Mutations in a minibinder against a Treponema Rrf2 family regulator

The target was an Rrf2 family transcriptional regulator from an unclassified Treponema.

Target sequence: MVSAGTKYGLRFAVELAIRWGEGPIDAASAAKKRGIPESYLRKIASALRKTGLVAADRGQAGGYRLNLPPSSISVLDIYDALETPGSVPAGKPDPVDACWESFERELRERLGGTSLEDIARSFPEGPSDWNI

Starting binder sequence: MSLREQLFEILRQYIERFRERGLWDDDTGAPVADSPEARRSFAEFARLYAAGDLDGMRALVRAA

A model of the two together, with the target as the first chain:
């Protein structure tokens, strides 16, 4: 199961992708549009900045943009930026853990196969800049 | 490691190299504004990232 913070982070990243090419996007406006609680917003933006996926403008208004084209950013990139890696139980590894490793591998492959552009295109008003 | 995981790891390495040289602005998540060379290098890295060019990206990390 994916954490709420990661789900909200994906919403934020997708909003930046939908508006790709419009210049920096106000974070509070994006959060309001995507129903992201303000309590999550600061943590999400900080995590995405640390990975180089998102940049923020200096200045009082503040604005956010993707550092990379939406077609080159996957859901897996967002997941890895925000989701805490599965903890390793104390003590020796158990062969049963192979079950979870297999599921995690399959999940990662699926997440890596979906770009932010793929998701953004599903919205009625899709980003207009890639129609050029 | 998958291609996607390798690309992301190289991105992290590239940013760390920029940090070590004072070329990365952690407050903005971008190269420092007063280095056009850092901005051009990151733009090229982003292009290679989008193309999935591991060798090109690794070469930029080594040069950074």
């Amino acid at each position: 199961m994916v954490s709420a913070g990661t789900k909200y982070g994906l919403r934020f990243a997708v909003e930046l992708a939908i508006r790709w090419g419009e210049g920096p996007i106000d974070a509070a406006s994006a959060a309001k549009k995507r129903g992201i609680p303000e309590s999550y917003l600061r943590k999400i933006a900080s995590a995405l900045r640390k990975t180089g996926l998102v940049a923020a403008d200096r200045g009082q208004a503040g604005g956010y943009r993707l550092n990379l084209p939406p077609s080159s950013i996957s859901v897996l990139d967002i997941y890895d930026a925000l989701e805490t890696p599965g903890s390793v139980p104390a003590g020796k590894p158990d062969p049963v853990d192979a079950c979870w490793e297999s599921f995690e591998r399959e999940l990662r492959e699926r997440l890596g196969g979906t770009s932010l552009e793929d998701i953004a295109r599903s919205f009625p008003e899709g980003p207009s800049d890639w129609n050029i | 490691m998958s291609l996607r995981e390798q690309l992301f790891e190289i991105l992290r390495q590239y940013i760390e190299r920029f940090r070590e040289r004072g070329l990365w602005d952690d407050d903005t998540g971008a190269p420092v504004a007063d280095s056009p060379e850092a901005r051009r290098s990151f733009a090229e890295f982003a292009r290679l990232y989008a193309a999935g060019d591991l060798d090109g990206m690794r070469a930029l990390v080594r040069a950074a």

All structures were predicted, and every binding outcome was computed from those models rather than measured.

The first candidate carried Phe8Val in the binder's first helix, where phenylalanine lay against target Thr51, Leu53, Asp77 and Asp80. Predicted binding was essentially unchanged, and the starting design remained the current lead. Valine touched only Asp77, suggesting that the ring's wider contacts contributed little net benefit.

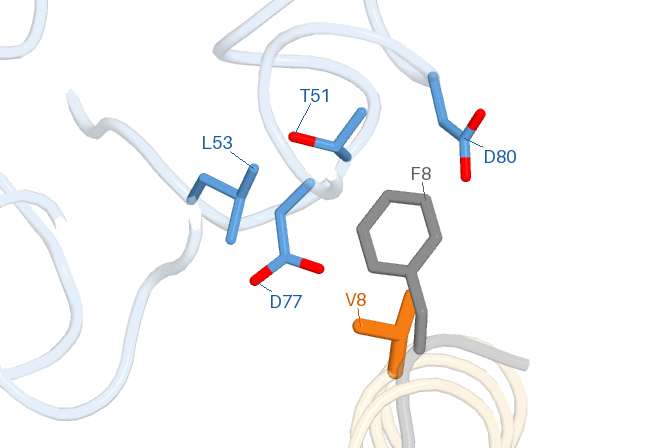
Phe8Val, with the old side chain gray, the new one orange, and target Thr51, Leu53, Asp77 and Asp80 blue. The close-ups each come from a single predicted structure, whose polar contacts are dashed; a bond that most other predictions lack is treated as absent in the text.

Asp25Asn and Ala46Asp were tested together. Binder Asp25, in the loop, formed a salt bridge with target Arg58, while Ala46, in the second helix, grazed Asn67 and Leu68. Computed binding went down, and both were dropped. The complex could not be modelled reliably, so the lost charge pair and a new charge near leucine were only possible explanations.

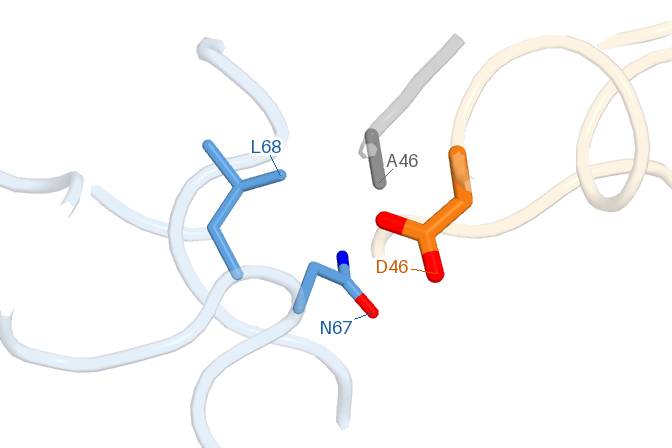
Ala46Asp beside target Asn67 and Leu68.

Phe8Met replaced the ring lying against target Thr51, Leu53, Asp77 and Asp80. This candidate was a better predicted binder and became the current lead. Methionine touched Leu53 and Asp77. Its flexible chain may have fitted more comfortably than a rigid ring while still reaching the hydrophobic leucine, which valine had missed.

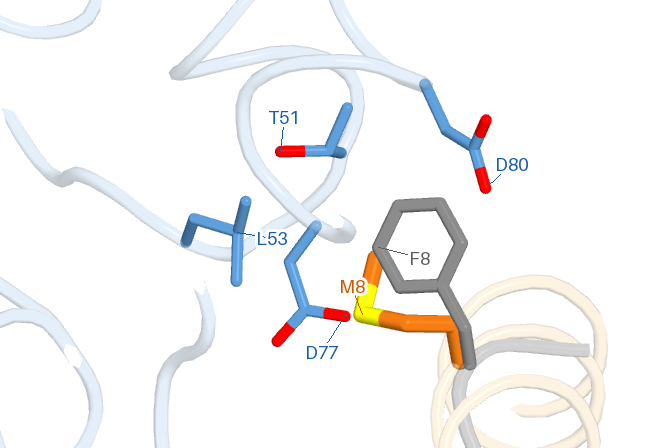
Phe8Met with target Thr51, Leu53, Asp77 and Asp80.

Glu5Asp shortened a first-helix residue that formed a salt bridge with target Arg108. Computed binding held about level, and glutamate was retained. Aspartate preserved the bridge but sat near the like-charged target Asp80, and binder Arg4 lost contact with Ser74. Either acid apparently served here.

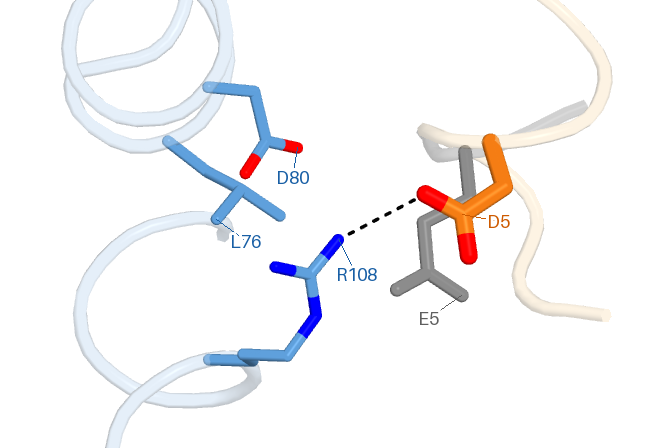
Glu5Asp with target Leu76, Asp80 and Arg108.

Leu11Phe and Ile15Arg changed first-helix residues that only brushed target Thr51 and Gly52 and, for Leu11, Leu68. Predicted binding was greatly improved, and both entered the current lead. Phe11 rested on Gly52, while Arg15 lay against Thr51 and hydrogen-bonded to its backbone. Glycine leaves room for a flat ring, and arginine suits exposed carbonyls at a helix end, but this pairing could not apportion the gain.

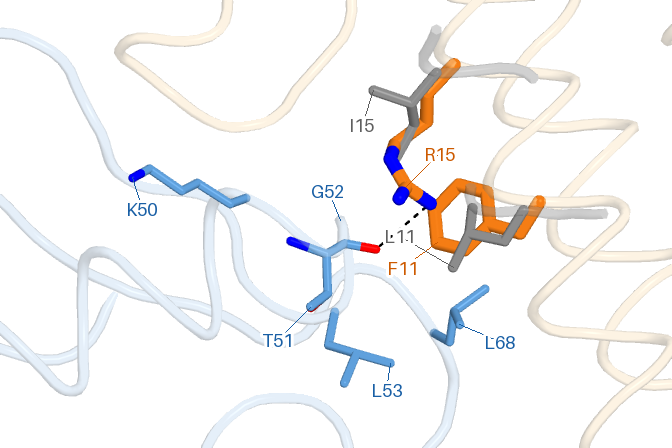
Leu11Phe and Ile15Arg with target Lys50, Thr51, Gly52, Leu53 and Leu68.

Phe42Ala removed a second-helix ring that lay against target Asn67. Computed binding fell sharply, so phenylalanine stayed. Alanine made no lasting contact with the target, and binder Glu5 lost its bridge to Arg108. The ring probably provided a broad surface for Asn67 and may also have supported the binder's fold.

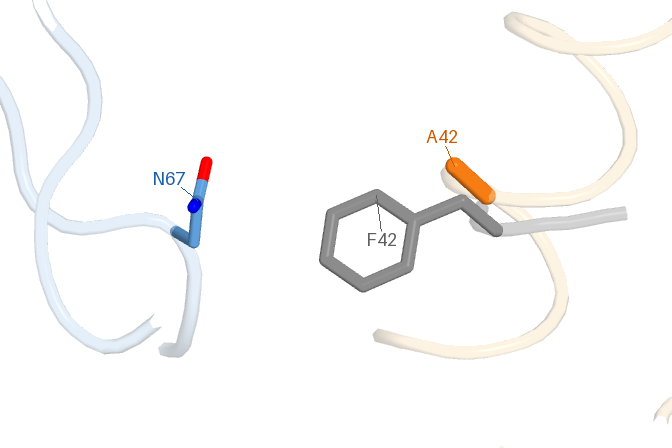
Phe42Ala beside target Asn67.

Leu7Arg altered a first-helix position with no persistent target contact. The candidate was expected to be a stronger binder and took over as the current lead. Arg7 hydrogen-bonded to the backbone of target Ser72. Binder Arg4 gave up that role, moving against Leu76 and Asp77 and forming a salt bridge with Asp80, while the Glu5 bridge to Arg108 disappeared. The gain plausibly came from engaging both the serine backbone and the acidic patch.

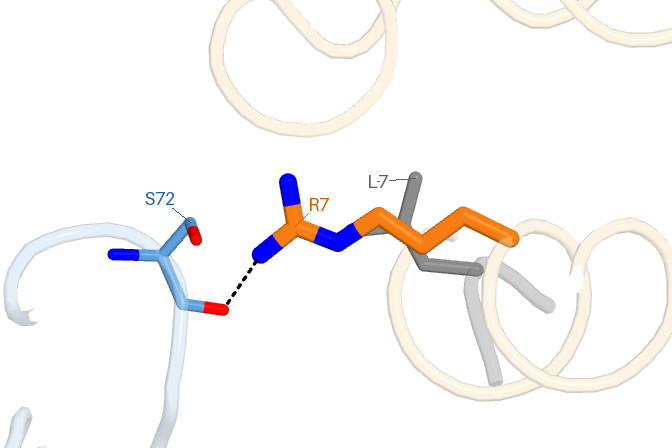
Leu7Arg beside target Ser72.

Asp25Trp and Ala50Leu replaced the binder's salt-bridge partner for target Arg58 and a small second-helix residue resting on Pro69. The result was a much poorer predicted binder, and neither was kept. Trp25 touched Arg58 without pairing with its charge, and Leu50 met Ser71 and Ser72 instead of Pro69. Lost attraction, added bulk or both could have been responsible.

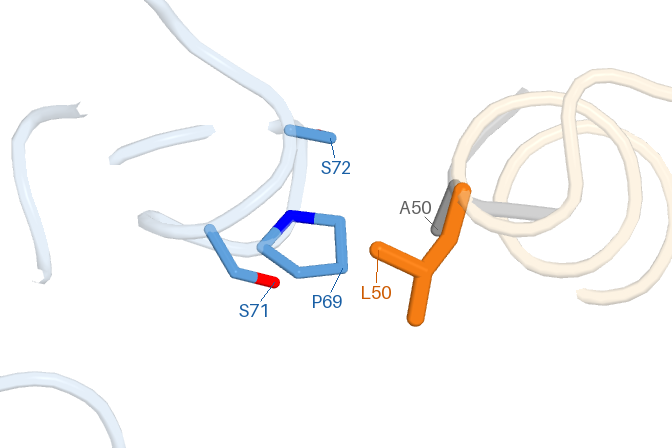
Ala50Leu with target Pro69, Ser71 and Ser72.

The next candidate combined Phe11Met and Phe42Glu. Binder Phe11 covered target Gly52 and Leu68, and Phe42 contacted Asn67. Predicted binding was greatly reduced, leaving the current lead in place. Met11 kept the same partners, whereas Glu42 hardly reached Asn67, and contacts shifted around Arg15 and the binder loop. Given the alanine result, losing Phe42 was a likely cause, although methionine may have contributed.

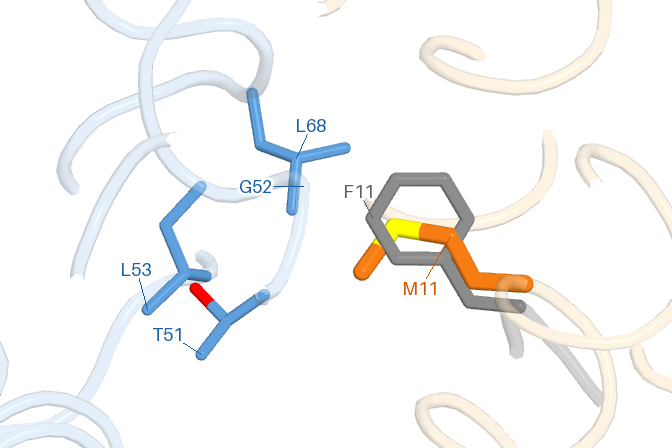
Phe11Met with target Thr51, Gly52, Leu53 and Leu68.

Tyr49His changed a second-helix residue lying against target Leu68 and Ser72. This candidate was expected to be a weaker binder and was set aside. Histidine kept both contacts and added a hydrogen bond to Ser72, so the contacts did not explain the decline. Its smaller, more polar ring may have covered the leucine less well.

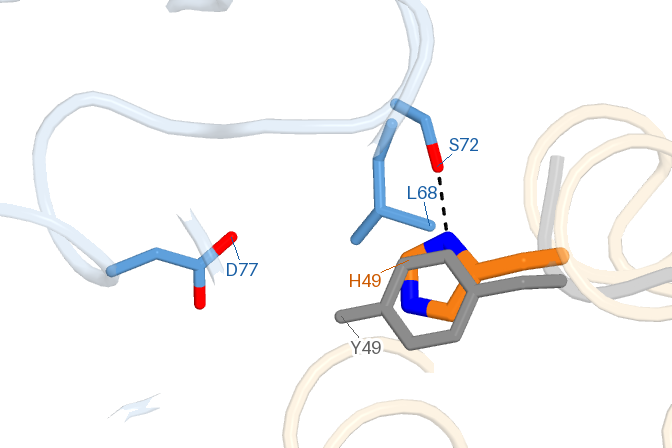
Tyr49His with target Leu68, Ser72 and Asp77.

Arg15Glu reversed the charge of the binder residue that hydrogen-bonded to the target Thr51 backbone and touched Thr51 and Gly52. Computed binding went down steeply, and arginine was retained. Glutamate only skimmed those residues, probably because it is shorter and its carboxylate cannot donate a hydrogen bond to a carbonyl.

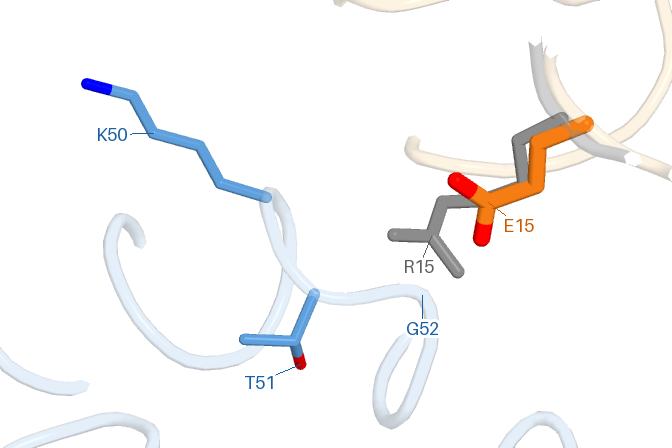
Arg15Glu with target Lys50, Thr51 and Gly52.

Arg15Lys was paired with Ala46Leu. Binder Arg15 engaged target Thr51 and Gly52, while Ala46 lightly touched Asn67, Leu68 and Pro69. Predicted binding was much reduced, and the pair was discarded. Lys15 still touched Thr51 but bonded to the Lys50 backbone instead, Leu46 made only marginal contact, and binder Arg4 left Leu76 and Asp77. Lysine may have been an imperfect substitute, or leucine too bulky.

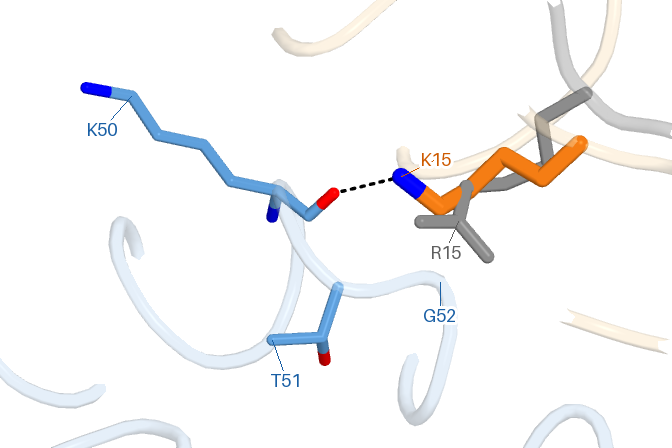
Arg15Lys with target Lys50, Thr51 and Gly52.

Phe11Tyr added a hydroxyl to the binder ring covering target Gly52 and Leu68. Predicted binding was about the same, so the current lead kept phenylalanine. Tyrosine preserved both contacts and hydrogen-bonded to the Gly52 backbone. That bond may merely have offset the cost of taking the hydroxyl out of water.

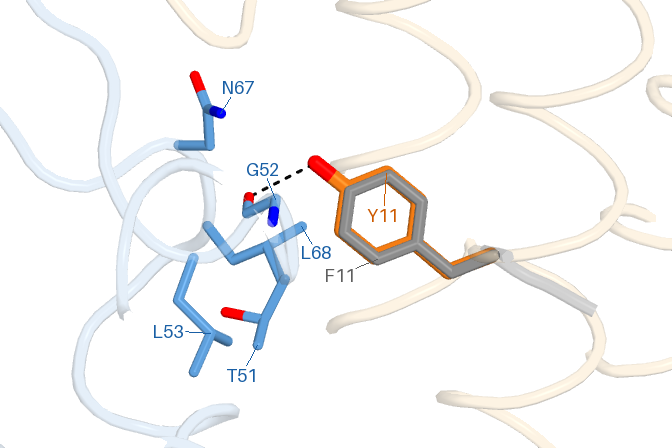
Phe11Tyr with target Thr51, Gly52, Leu53, Asn67 and Leu68.

Arg15Ile restored the starting residue in place of the arginine that engaged target Thr51 and Gly52. It was a far poorer predicted binder and was not adopted. Isoleucine made only glancing contact and offered no side-chain hydrogen bond, and binder Arg4 lost its bridge to Asp80. Because Phe11 was still present, this suggested that Arg15 had been important to their earlier joint gain.

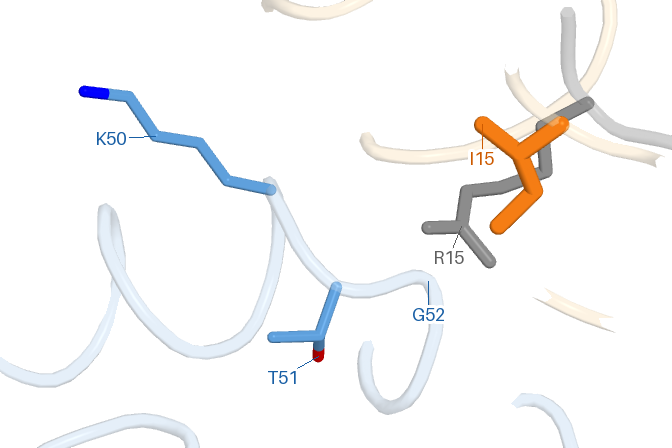
Arg15Ile with target Lys50, Thr51 and Gly52.

Thr28Phe and Gly29Arg enlarged neighbouring residues in the binder loop. Thr28 shared a backbone hydrogen bond with target Ala56 and touched Arg58, while the Gly29 backbone bonded to Asn67. Computed binding dropped heavily, and both were rejected. No dependable model of the complex emerged. The larger side chains may have disturbed the loop shape needed for those bonds.

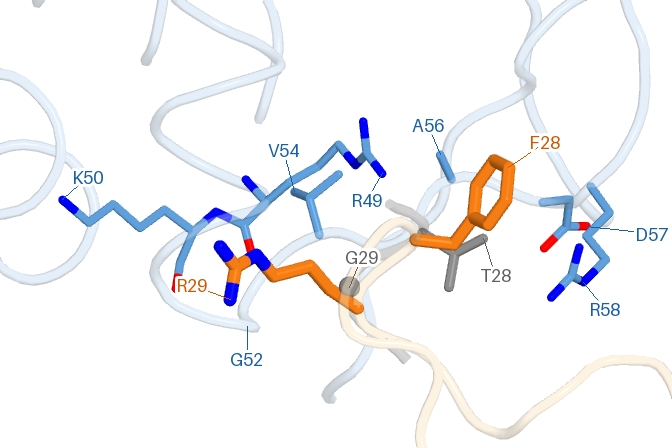
Thr28Phe and Gly29Arg with target Arg49, Lys50, Gly52, Val54, Ala56, Asp57 and Arg58.

Phe42Arg exchanged the binder ring against target Asn67 for a long, charged chain. The candidate was expected to be a much weaker binder, and the current lead stood. Arginine still touched Asn67 and even hydrogen-bonded to its backbone, so lost contact was not the explanation. Together with the alanine and glutamate results, this suggested a need for a large hydrophobic side chain.

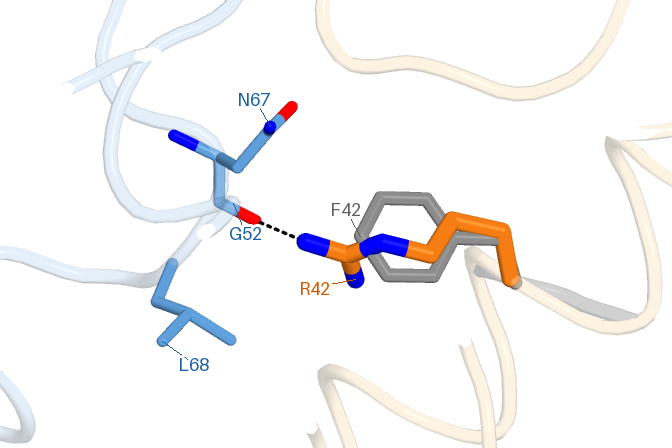
Phe42Arg with target Gly52, Asn67 and Leu68.

Arg4Ala was combined with Ala46Leu. Binder Arg4 lay against target Leu76 and formed salt bridges with Asp77 and Asp80, despite the nearby positive Arg108, while Ala46 grazed Asn67, Leu68 and Pro69. Predicted binding was sharply reduced, and neither was carried forward. Ala4 scarcely reached the target. Leu46 settled against Asn67 and Leu68, but binder Phe11 lost Leu68 and Tyr49 lost Ser72. Missing salt bridges and crowding by leucine were both plausible causes.

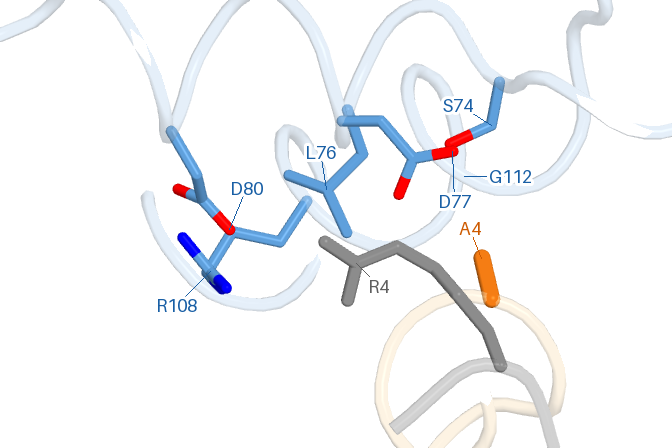
Arg4Ala with target Ser74, Leu76, Asp77, Asp80, Arg108 and Gly112.

The best design overall carried Leu7Arg, Phe8Met, Leu11Phe and Ile15Arg. It was a far better predicted binder than the starting design, with a confidently modelled interface.

Final binder sequence: MSLREQRMEIFRQYRERFRERGLWDDDTGAPVADSPEARRSFAEFARLYAAGDLDGMRALVRAA

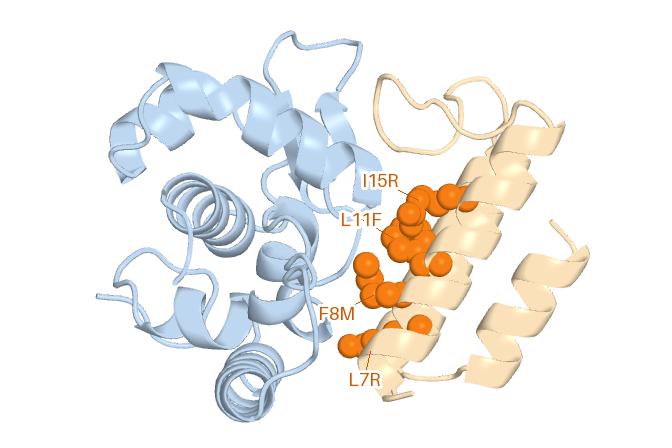
The final complex, with the target pale blue, the binder pale orange and side chains that differ from the start as orange spheres.

For this target, the predictions favored binder arginines at position 15 for the target's Thr51 backbone, at 7 for the Ser72 backbone and probably at 4 for Asp77 and Asp80. They also favored methionine at 8 against Leu53, phenylalanine or tyrosine at 11 over Gly52 and Leu68, phenylalanine at 42 against Asn67, and tyrosine at 49 against Leu68 and Ser72. In the binder loop, Asp25 and Asp27 paired with target Arg58, while the backbones of Asp27, Thr28 and Gly29 bonded to Arg49, Ala56 and Asn67, respectively.

The predictions argued against replacing Arg15 or Phe42, and an extra hydrogen bond did not compensate for changing the ring at 42 or 49. On weaker evidence from paired mutations, they also disfavored removing the charge at 4 or 25 and enlarging the small residues at 28, 29, 46 and 50.